# Side-chain swaps in a minibinder against a Sel1 repeat protein

The starting design is a 72-residue minibinder that lays two helices against a Sel1 repeat family protein from Pseudomonadota. All structures and binding outcomes here are computed predictions, not measurements.

Target: MGQLDHKYISERMAAAEAGKADALYDLGLLYATGQGVDIDLVEAHKWFNLASVRGIRRALIDRAELARDMSPAEVAEAQRQAREWLSCH

Starting design: MPPLSRREQERRERRARHFLRFIARQIARGPENTPEQIRMFIRALETFMRKNPDLAPERARALLAALRRLLE

Computed backbone of the complex, before any changes:
């Protein structure tokens, strides 16, 4: 079953590109935990932000938890990337 | 294990605490997670424990047991 193999992650990324809120949230979890990708808190913060914009309210809490281990510069970069993503999607 | 400066070790410890808190928060929301998400958290925690056997090993084992109970 395509749990966290390469095909599962590709399917989650494709669904996220289509703006599906659950996929945006799942990408946040993948980057926060390093499953199939290296841990990347900037990416995780970005994807949780986008998931919250699309209605996944628990993503706000997960985003805030990540920010506790991020520098202000990292948070600013994640916010910039989220704005860029929204401008193209 | 290569020696770390005091500041680097403090950052490593702080990030471990934040990671473990993140996992604990997910456990607290247990019914809201899918089985696939819970298995992802288990793998992440197992990886953390393998790479950081010196950081809060009793707490990490307790969190792992709690995650496994969510799949039962």
């Amino acid at each position: 079953m395509g749990q966290l193999d390469h095909k599962y992650i590709s399917e989650r990324m494709a669904a996220a590109e289509a703006g599906k809120a659950d996929a945006l949230y799942d990408l946040g979890l993948l980057y926060a935990t390093g499953q199939g990708v290296d841990i990347d808190l900037v990416e995780a913060h970005k994807w949780f932000n986008l998931a919250s914009v699309r209605g996944i309210r628990r993503a706000l809490i997960d985003r805030a938890e990540l920010a506790r281990d991020m520098s202000p510069a990292e948070v600013a970069e994640a916010q910039r990337q989220a704005r860029e993503w929204l401008s193209c999607h | 294990m290569p020696p770390l400066s005091r500041r680097e070790q403090e950052r490593r410890e702080r990030r471990a605490r934040h990671f473990l808190r993140f996992i604990a928060r997910q456990i607290a929301r247990g019914p809201e997670n899918t089985p696939e998400q819970i298995r992802m958290f288990i793998r992440a925690l197992e990886t953390f424990m393998r790479k950081n056997p010196d950081l809060a090993p009793e707490r990490a084992r307790a969190l792992l047991a709690a995650l496994r109970r969510l799949l039962e």

The binder's first helix presents arginines to the target's acidic D62, E65 and D69, while its F22 rests on a largely nonpolar patch that includes target L29, A32, F48 and L66. Its second helix lies along target D26, L29, L30, T33 and Q35. Each trial swaps binder residues in the current lead, the best design so far.

## Trial 1: R25K and R43A

Binder R25, in the first helix, forms a salt bridge with target E65 but sits near the positive target R68. Binder R43, in the second, hydrogen-bonds to target Q35. The predicted effect of the pair on binding is strongly favorable, and both are carried forward.

K25 rests against E65, and A43 against target G2 and Q3. Shedding bulky arginines may ease the fit, although neither swap can be credited alone.

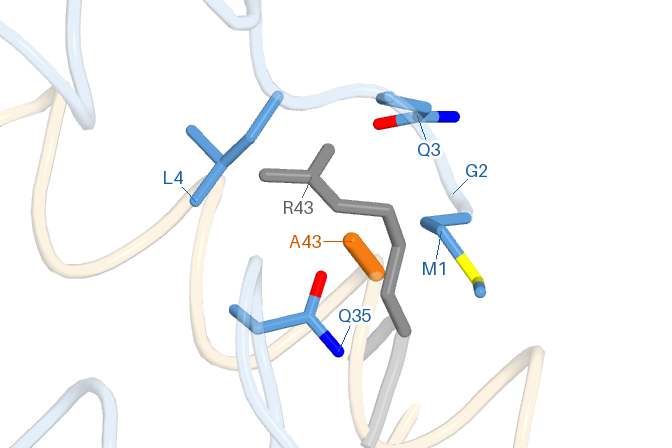
R43A near target G2, Q3 and Q35, with the old side chain gray, the new one orange and target residues blue. Only one of the repeated predictions is pictured each time, with dashes for its possible hydrogen bonds; some don't hold up in repeat predictions, and the text doesn't count them.

## Trial 2: R29K and A43Y

Binder R29 pairs with target D62, and A43 touches target G2 and Q3. The variant loses much of its predicted affinity and is dropped.

K29 keeps the salt bridge and hydrogen-bonds to target Y25, while Y43 also reaches target Q35. Binder F22 loses D62, however, and binder E32 loses its backbone hydrogen bond with target R58. Either swap may unsettle these neighbors.

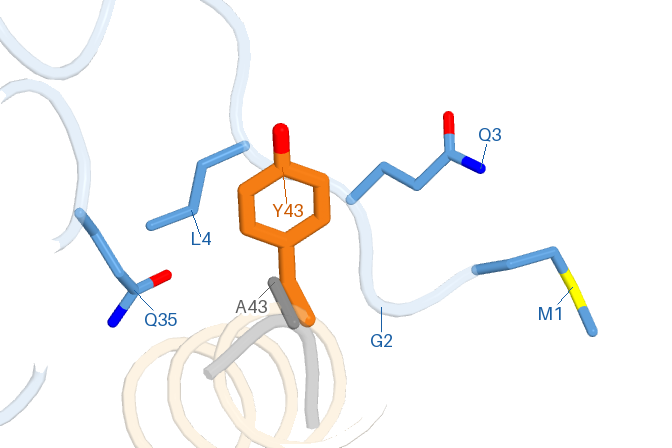
A43Y beside target G2, Q3 and Q35.

## Trial 3: F22Y and E32V

Binder F22 contacts target L29, A32, F48, D62 and L66, and binder E32 makes a backbone hydrogen bond with target R58. On this prediction, the swaps would weaken binding, so the current lead stands.

Y22 hydrogen-bonds to D62 but leaves F48, and V32 merely leans on R58. The cost may come from a hydroxyl in a nonpolar patch, or from removing an acid beside an arginine.

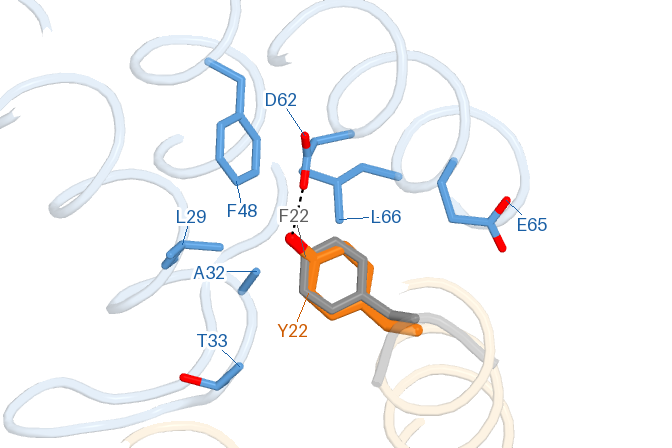
F22Y among target L29, A32, F48, D62 and L66.

## Trial 4: H18Q

Binder H18 hydrogen-bonds to the backbone of target E65 and touches target L66 and D69. Compared with the current lead, the binder carrying H18Q shows a gain in predicted affinity and replaces it.

Q18 contacts only D69, whose salt bridge passes from binder R15 to R21. Flexible glutamine may accommodate that arrangement better than a ring does.

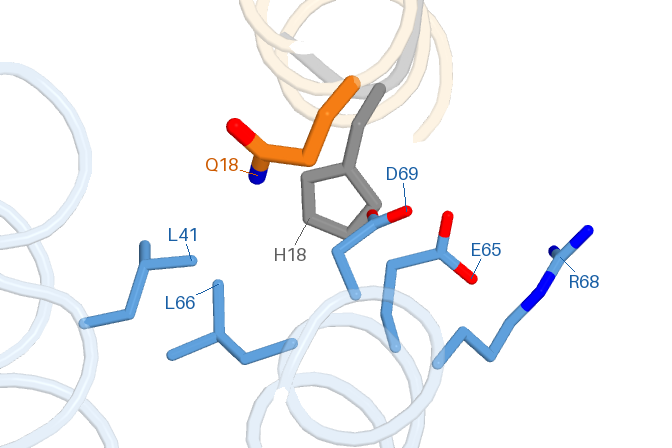
H18Q near target E65, L66 and D69.

## Trial 5: Q37Y

Binder Q37, in the second helix, hydrogen-bonds to target D26 and lies against target L29. All told, the variant is predicted to bind about as well as before, and it is not adopted.

Y37 preserves both contacts and adds target Y25. Losses elsewhere, including binder M40 against target L30, may cancel the benefit.

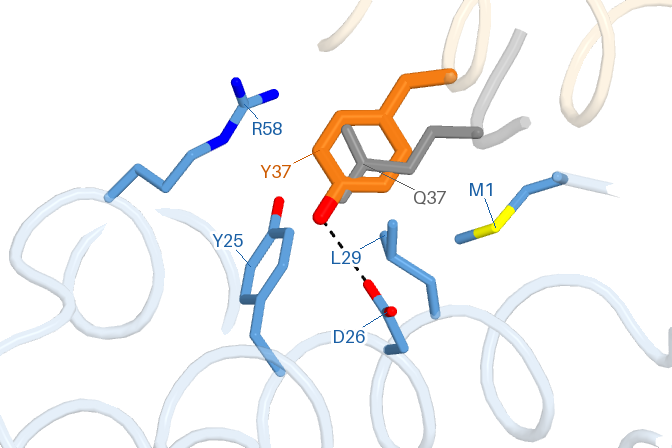
Q37Y beside target Y25, D26 and L29.

## Trial 6: F19L and F22L

Binder F19 grazes target A32, T33 and I39, while F22 covers the nonpolar patch. The predicted effect on binding is essentially nil, and the current lead is retained.

L19 settles on T33, and L22 keeps only A32. The contacts do not explain why so much lost packing costs so little, but an aromatic ring at 22 appears dispensable in this pairing.

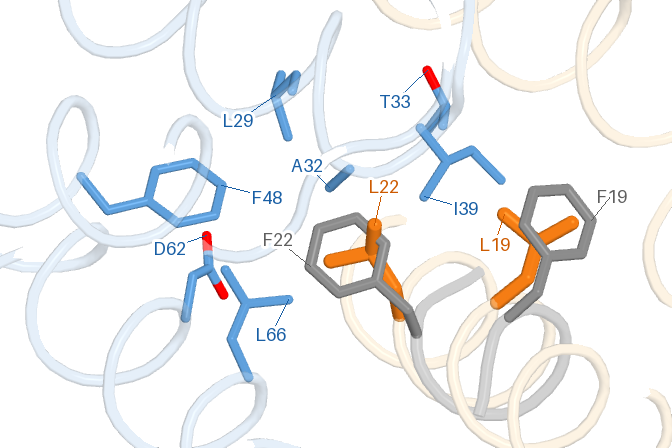
F22L and F19L facing target A32, T33, I39 and F48.

## Trial 7: Q26Y

Binder Q26, in the first helix, hydrogen-bonds to target D62. The Q26Y variant suffers a large loss of predicted affinity and is discarded.

The complex cannot be placed with confidence, so new contacts are unknown. Tyrosine may be too bulky for a site that suits a slim polar side chain.

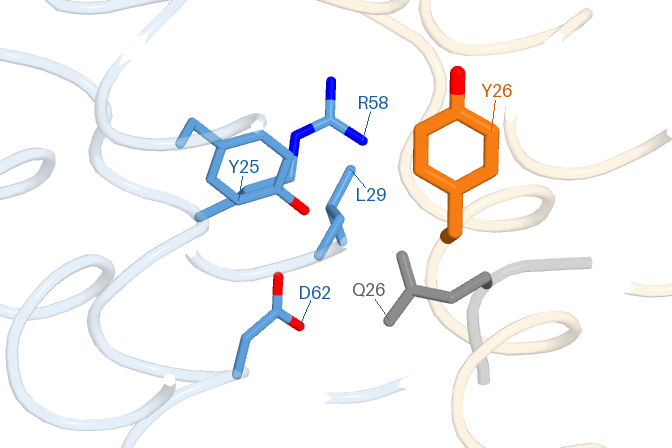
Q26Y near target Y25, L29, R58 and D62.

## Trial 8: F22I and K25R

Binder F22 occupies the nonpolar patch, and K25 lies against target E65. On this prediction, the pair would make binding far weaker, and neither swap is kept.

No reliable binding arrangement emerges. The starting design docks with R25, which casts suspicion on isoleucine, whose branching near the backbone may fit worse than leucine or phenylalanine. The two swaps are not separated, though.

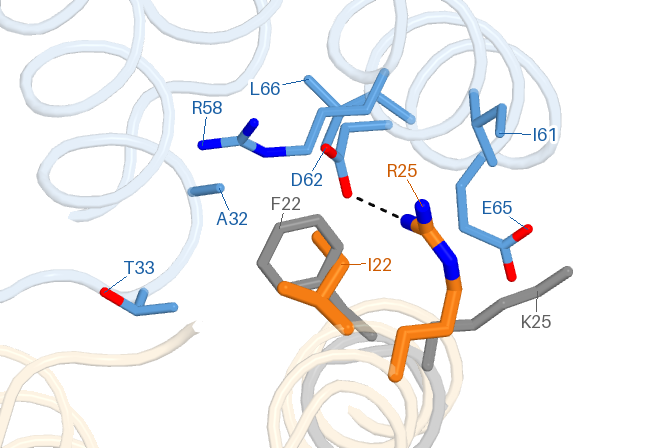
F22I and K25R near target A32, D62, E65 and L66.

## Trial 9: K25S and A44P

Binder K25 touches target E65, and A44, in the second helix, touches target T33 and Q35. Relative to the current lead, this binder shows a steep drop in predicted affinity and is set aside.

Both new residues keep those partners, but binder R21 loses its salt bridge to E65. Proline may strain the helix, and serine removes a positive charge beside an acid.

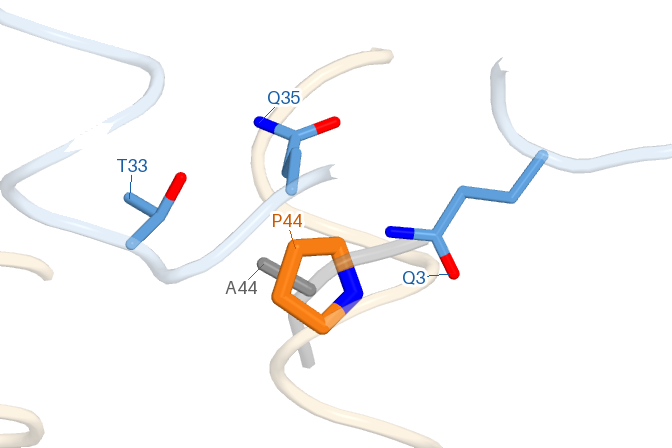
A44P against target T33 and Q35.

## Trial 10: R21V and F41L

Binder R21 forms salt bridges with target E65 and D69, close to target R68. Binder F41 lies on target L29 and T33. All told, the variant is expected to bind far more weakly, and the current lead stays.

V21 only brushes E65, and L41 only brushes T33. Lost charge pairing on one helix and lost packing on the other could both contribute.

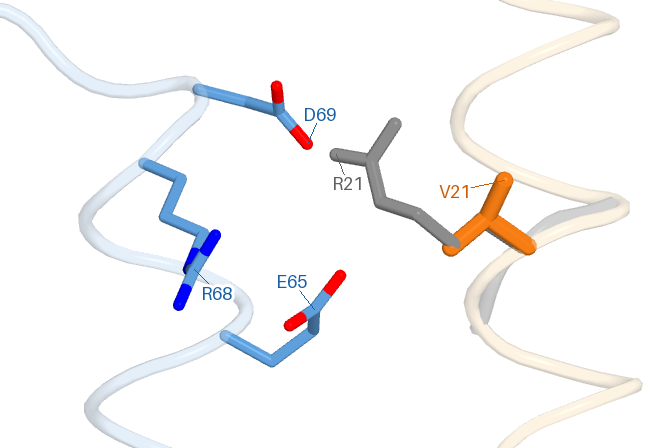
R21V facing target E65, R68 and D69.

## Trial 11: P3G and L45V

Neither binder P3, in the opening loop, nor L45, in the second helix, contacts the target consistently. The predicted effect on binding is favorable, and this variant becomes the current lead.

G3 and V45 also lack steady partners, so interface contacts do not explain the gain. An effect on the binder's own fold is possible.

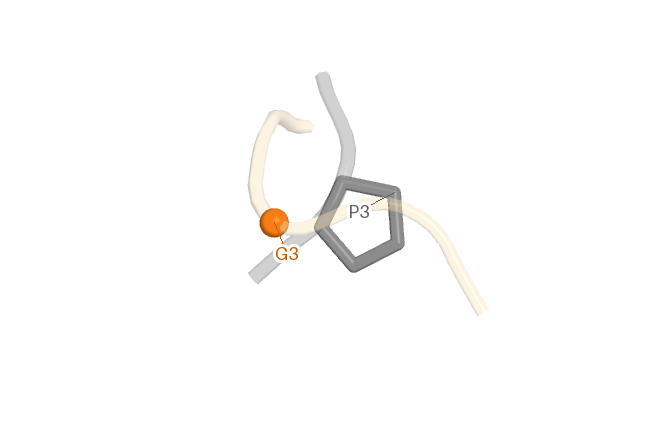
P3G, with no target residue close enough to be drawn.

## Trial 12: K51Y

Binder K51, in the second helix, has no steady partner on the target. The K51Y variant roughly keeps its predicted affinity and is not carried forward.

Y51 finds no partner either, which suggests that this position contributes little to binding.

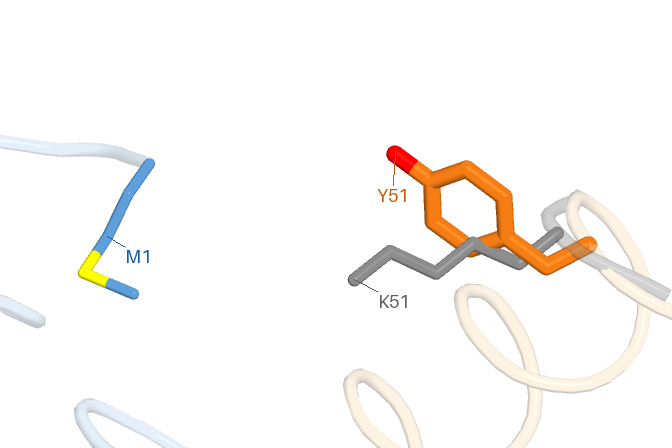
K51Y with target M1.

## Trial 13: F41R and E46R

Binder F41 rests on target L29 and T33, while E46 scarcely reaches target Q3. On this prediction, the swaps would weaken binding greatly, and both are rejected.

R41 moves to target Q35, and R46 has no steady contact. The binder shifts, pulling its Q18 and R21 off target D69 and its K25 off target E65. Replacing a nonpolar anchor with a charge is a plausible cause.

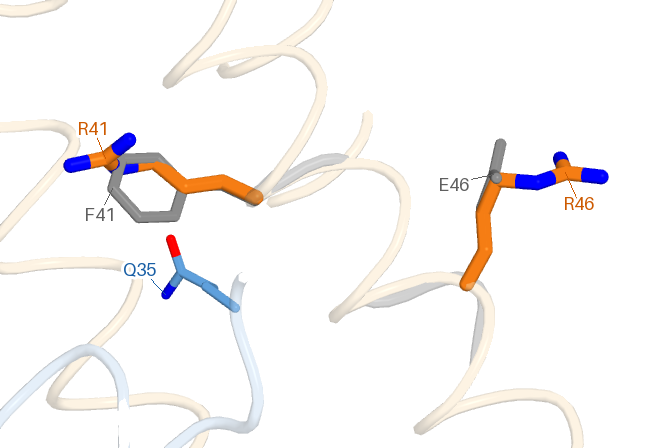
F41R and E46R with target Q35, the old binder overlaid on the new pose.

## Trial 14: N33H and M40L

Binder N33, in the loop between the helices, grazes target R58. Binder M40 contacts target L4, L29, L30 and Q35. Against the current lead, this binder shows higher predicted affinity, and both swaps are adopted.

H33 meets target Y25, and L40 sits on target L30, T33 and Q35. Binder R29 gains target I61 and a hydrogen bond to the backbone of R58. The added ring contact, the more compact leucine or both may improve the fit.

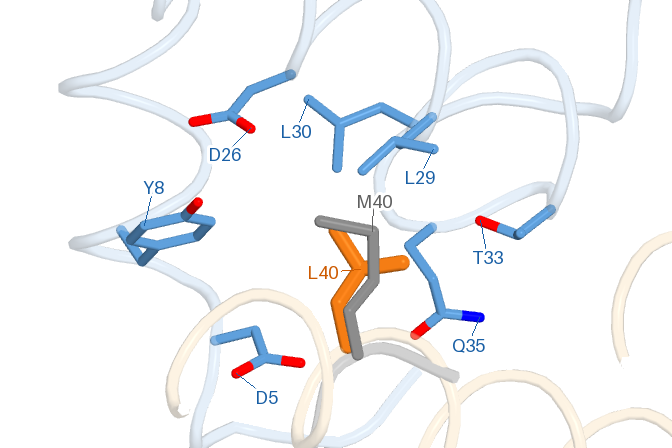
M40L among target L29, L30, T33 and Q35.

## Trial 15: L40Y and F41I

Binder L40 touches target L30, T33 and Q35, and F41 touches target L29 and T33. All told, the variant is modelled to bind more weakly and is not kept.

Y40 holds L30 and reaches target Y8, while I41 loses steady contact. Neither now covers T33, which may account for the decline.

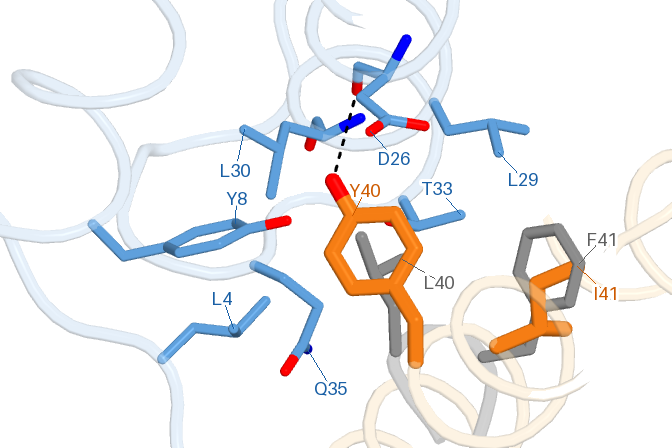
L40Y and F41I near target Y8, L29, L30 and T33.

## Trial 16: Q18A and F19V

Binder Q18 lies against target D69, and F19 against target T33. The predicted effect on binding is unfavorable, leaving the current lead in place.

Both contacts survive, and V19 adds target I39, but binder R29 and E32 loosen their hold on target R58. The smaller side chains may let the helix settle differently.

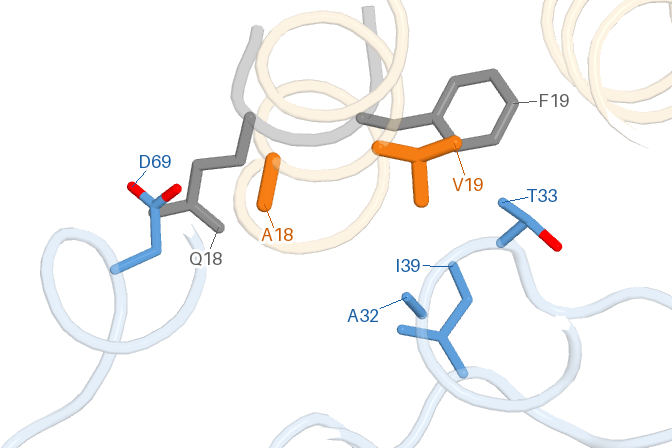
F19V and Q18A near target T33, I39 and D69.

## Trial 17: R29E and Q37Y

Binder R29 engages target R58, I61 and D62, while Q37 contacts target D26 and L29. The variant loses predicted affinity and is dropped.

Y37 retains its partners and adds target Y25, which binder H33 loses. E29 replaces the salt bridge with a like charge beside D62. Since Q37Y alone is about neutral in an earlier lead, the charge reversal is the likelier cause.

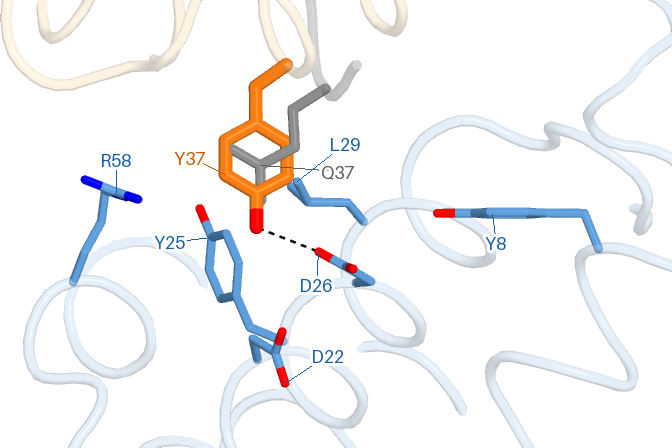
Q37Y beside target Y25, D26 and L29.

## The best design and what the target favors

The best design comes from trial 14 and carries P3G, H18Q, R25K, N33H, M40L, R43A and L45V. It is predicted to bind far better than the starting design, with a confidently modelled interface.

Final design: MPGLSRREQERRERRARQFLRFIAKQIARGPEHTPEQIRLFIAAVETFMRKNPDLAPERARALLAALRRLLE

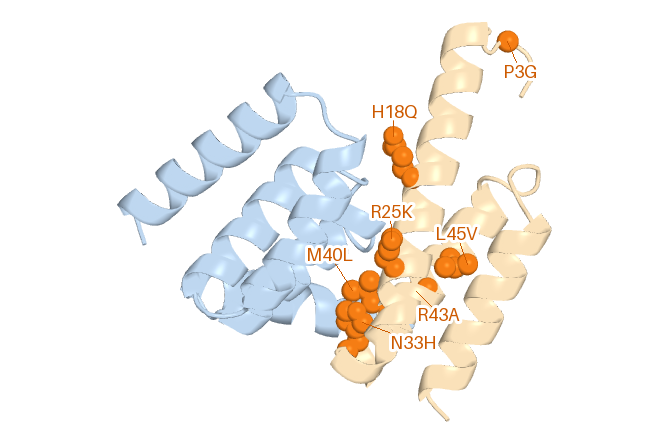
The final complex, with the target pale blue, the binder pale orange and side chains that differ from the start as orange spheres.

Along the target's acidic D62, E65 and D69, the predictions favor long basic or amide side chains: binder Q18, R21, K25, Q26 and R29. Against the patch around target L29, L30, A32 and T33, they favor nonpolar ones: L40, F41 and F22, the last replaceable by leucine when paired with F19L. At the edges, binder H33 meets target Y25, position 37 reaches target D26 with either glutamine or tyrosine, and alanine suits 43 and 44.

The predictions argue most directly against tyrosine at binder position 26. With less certainty, because the swaps come in pairs, they disfavor an acid at 29, isoleucine or tyrosine at 22, valine at 21, tyrosine at 43, proline at 44, and a smaller or charged residue in place of F41.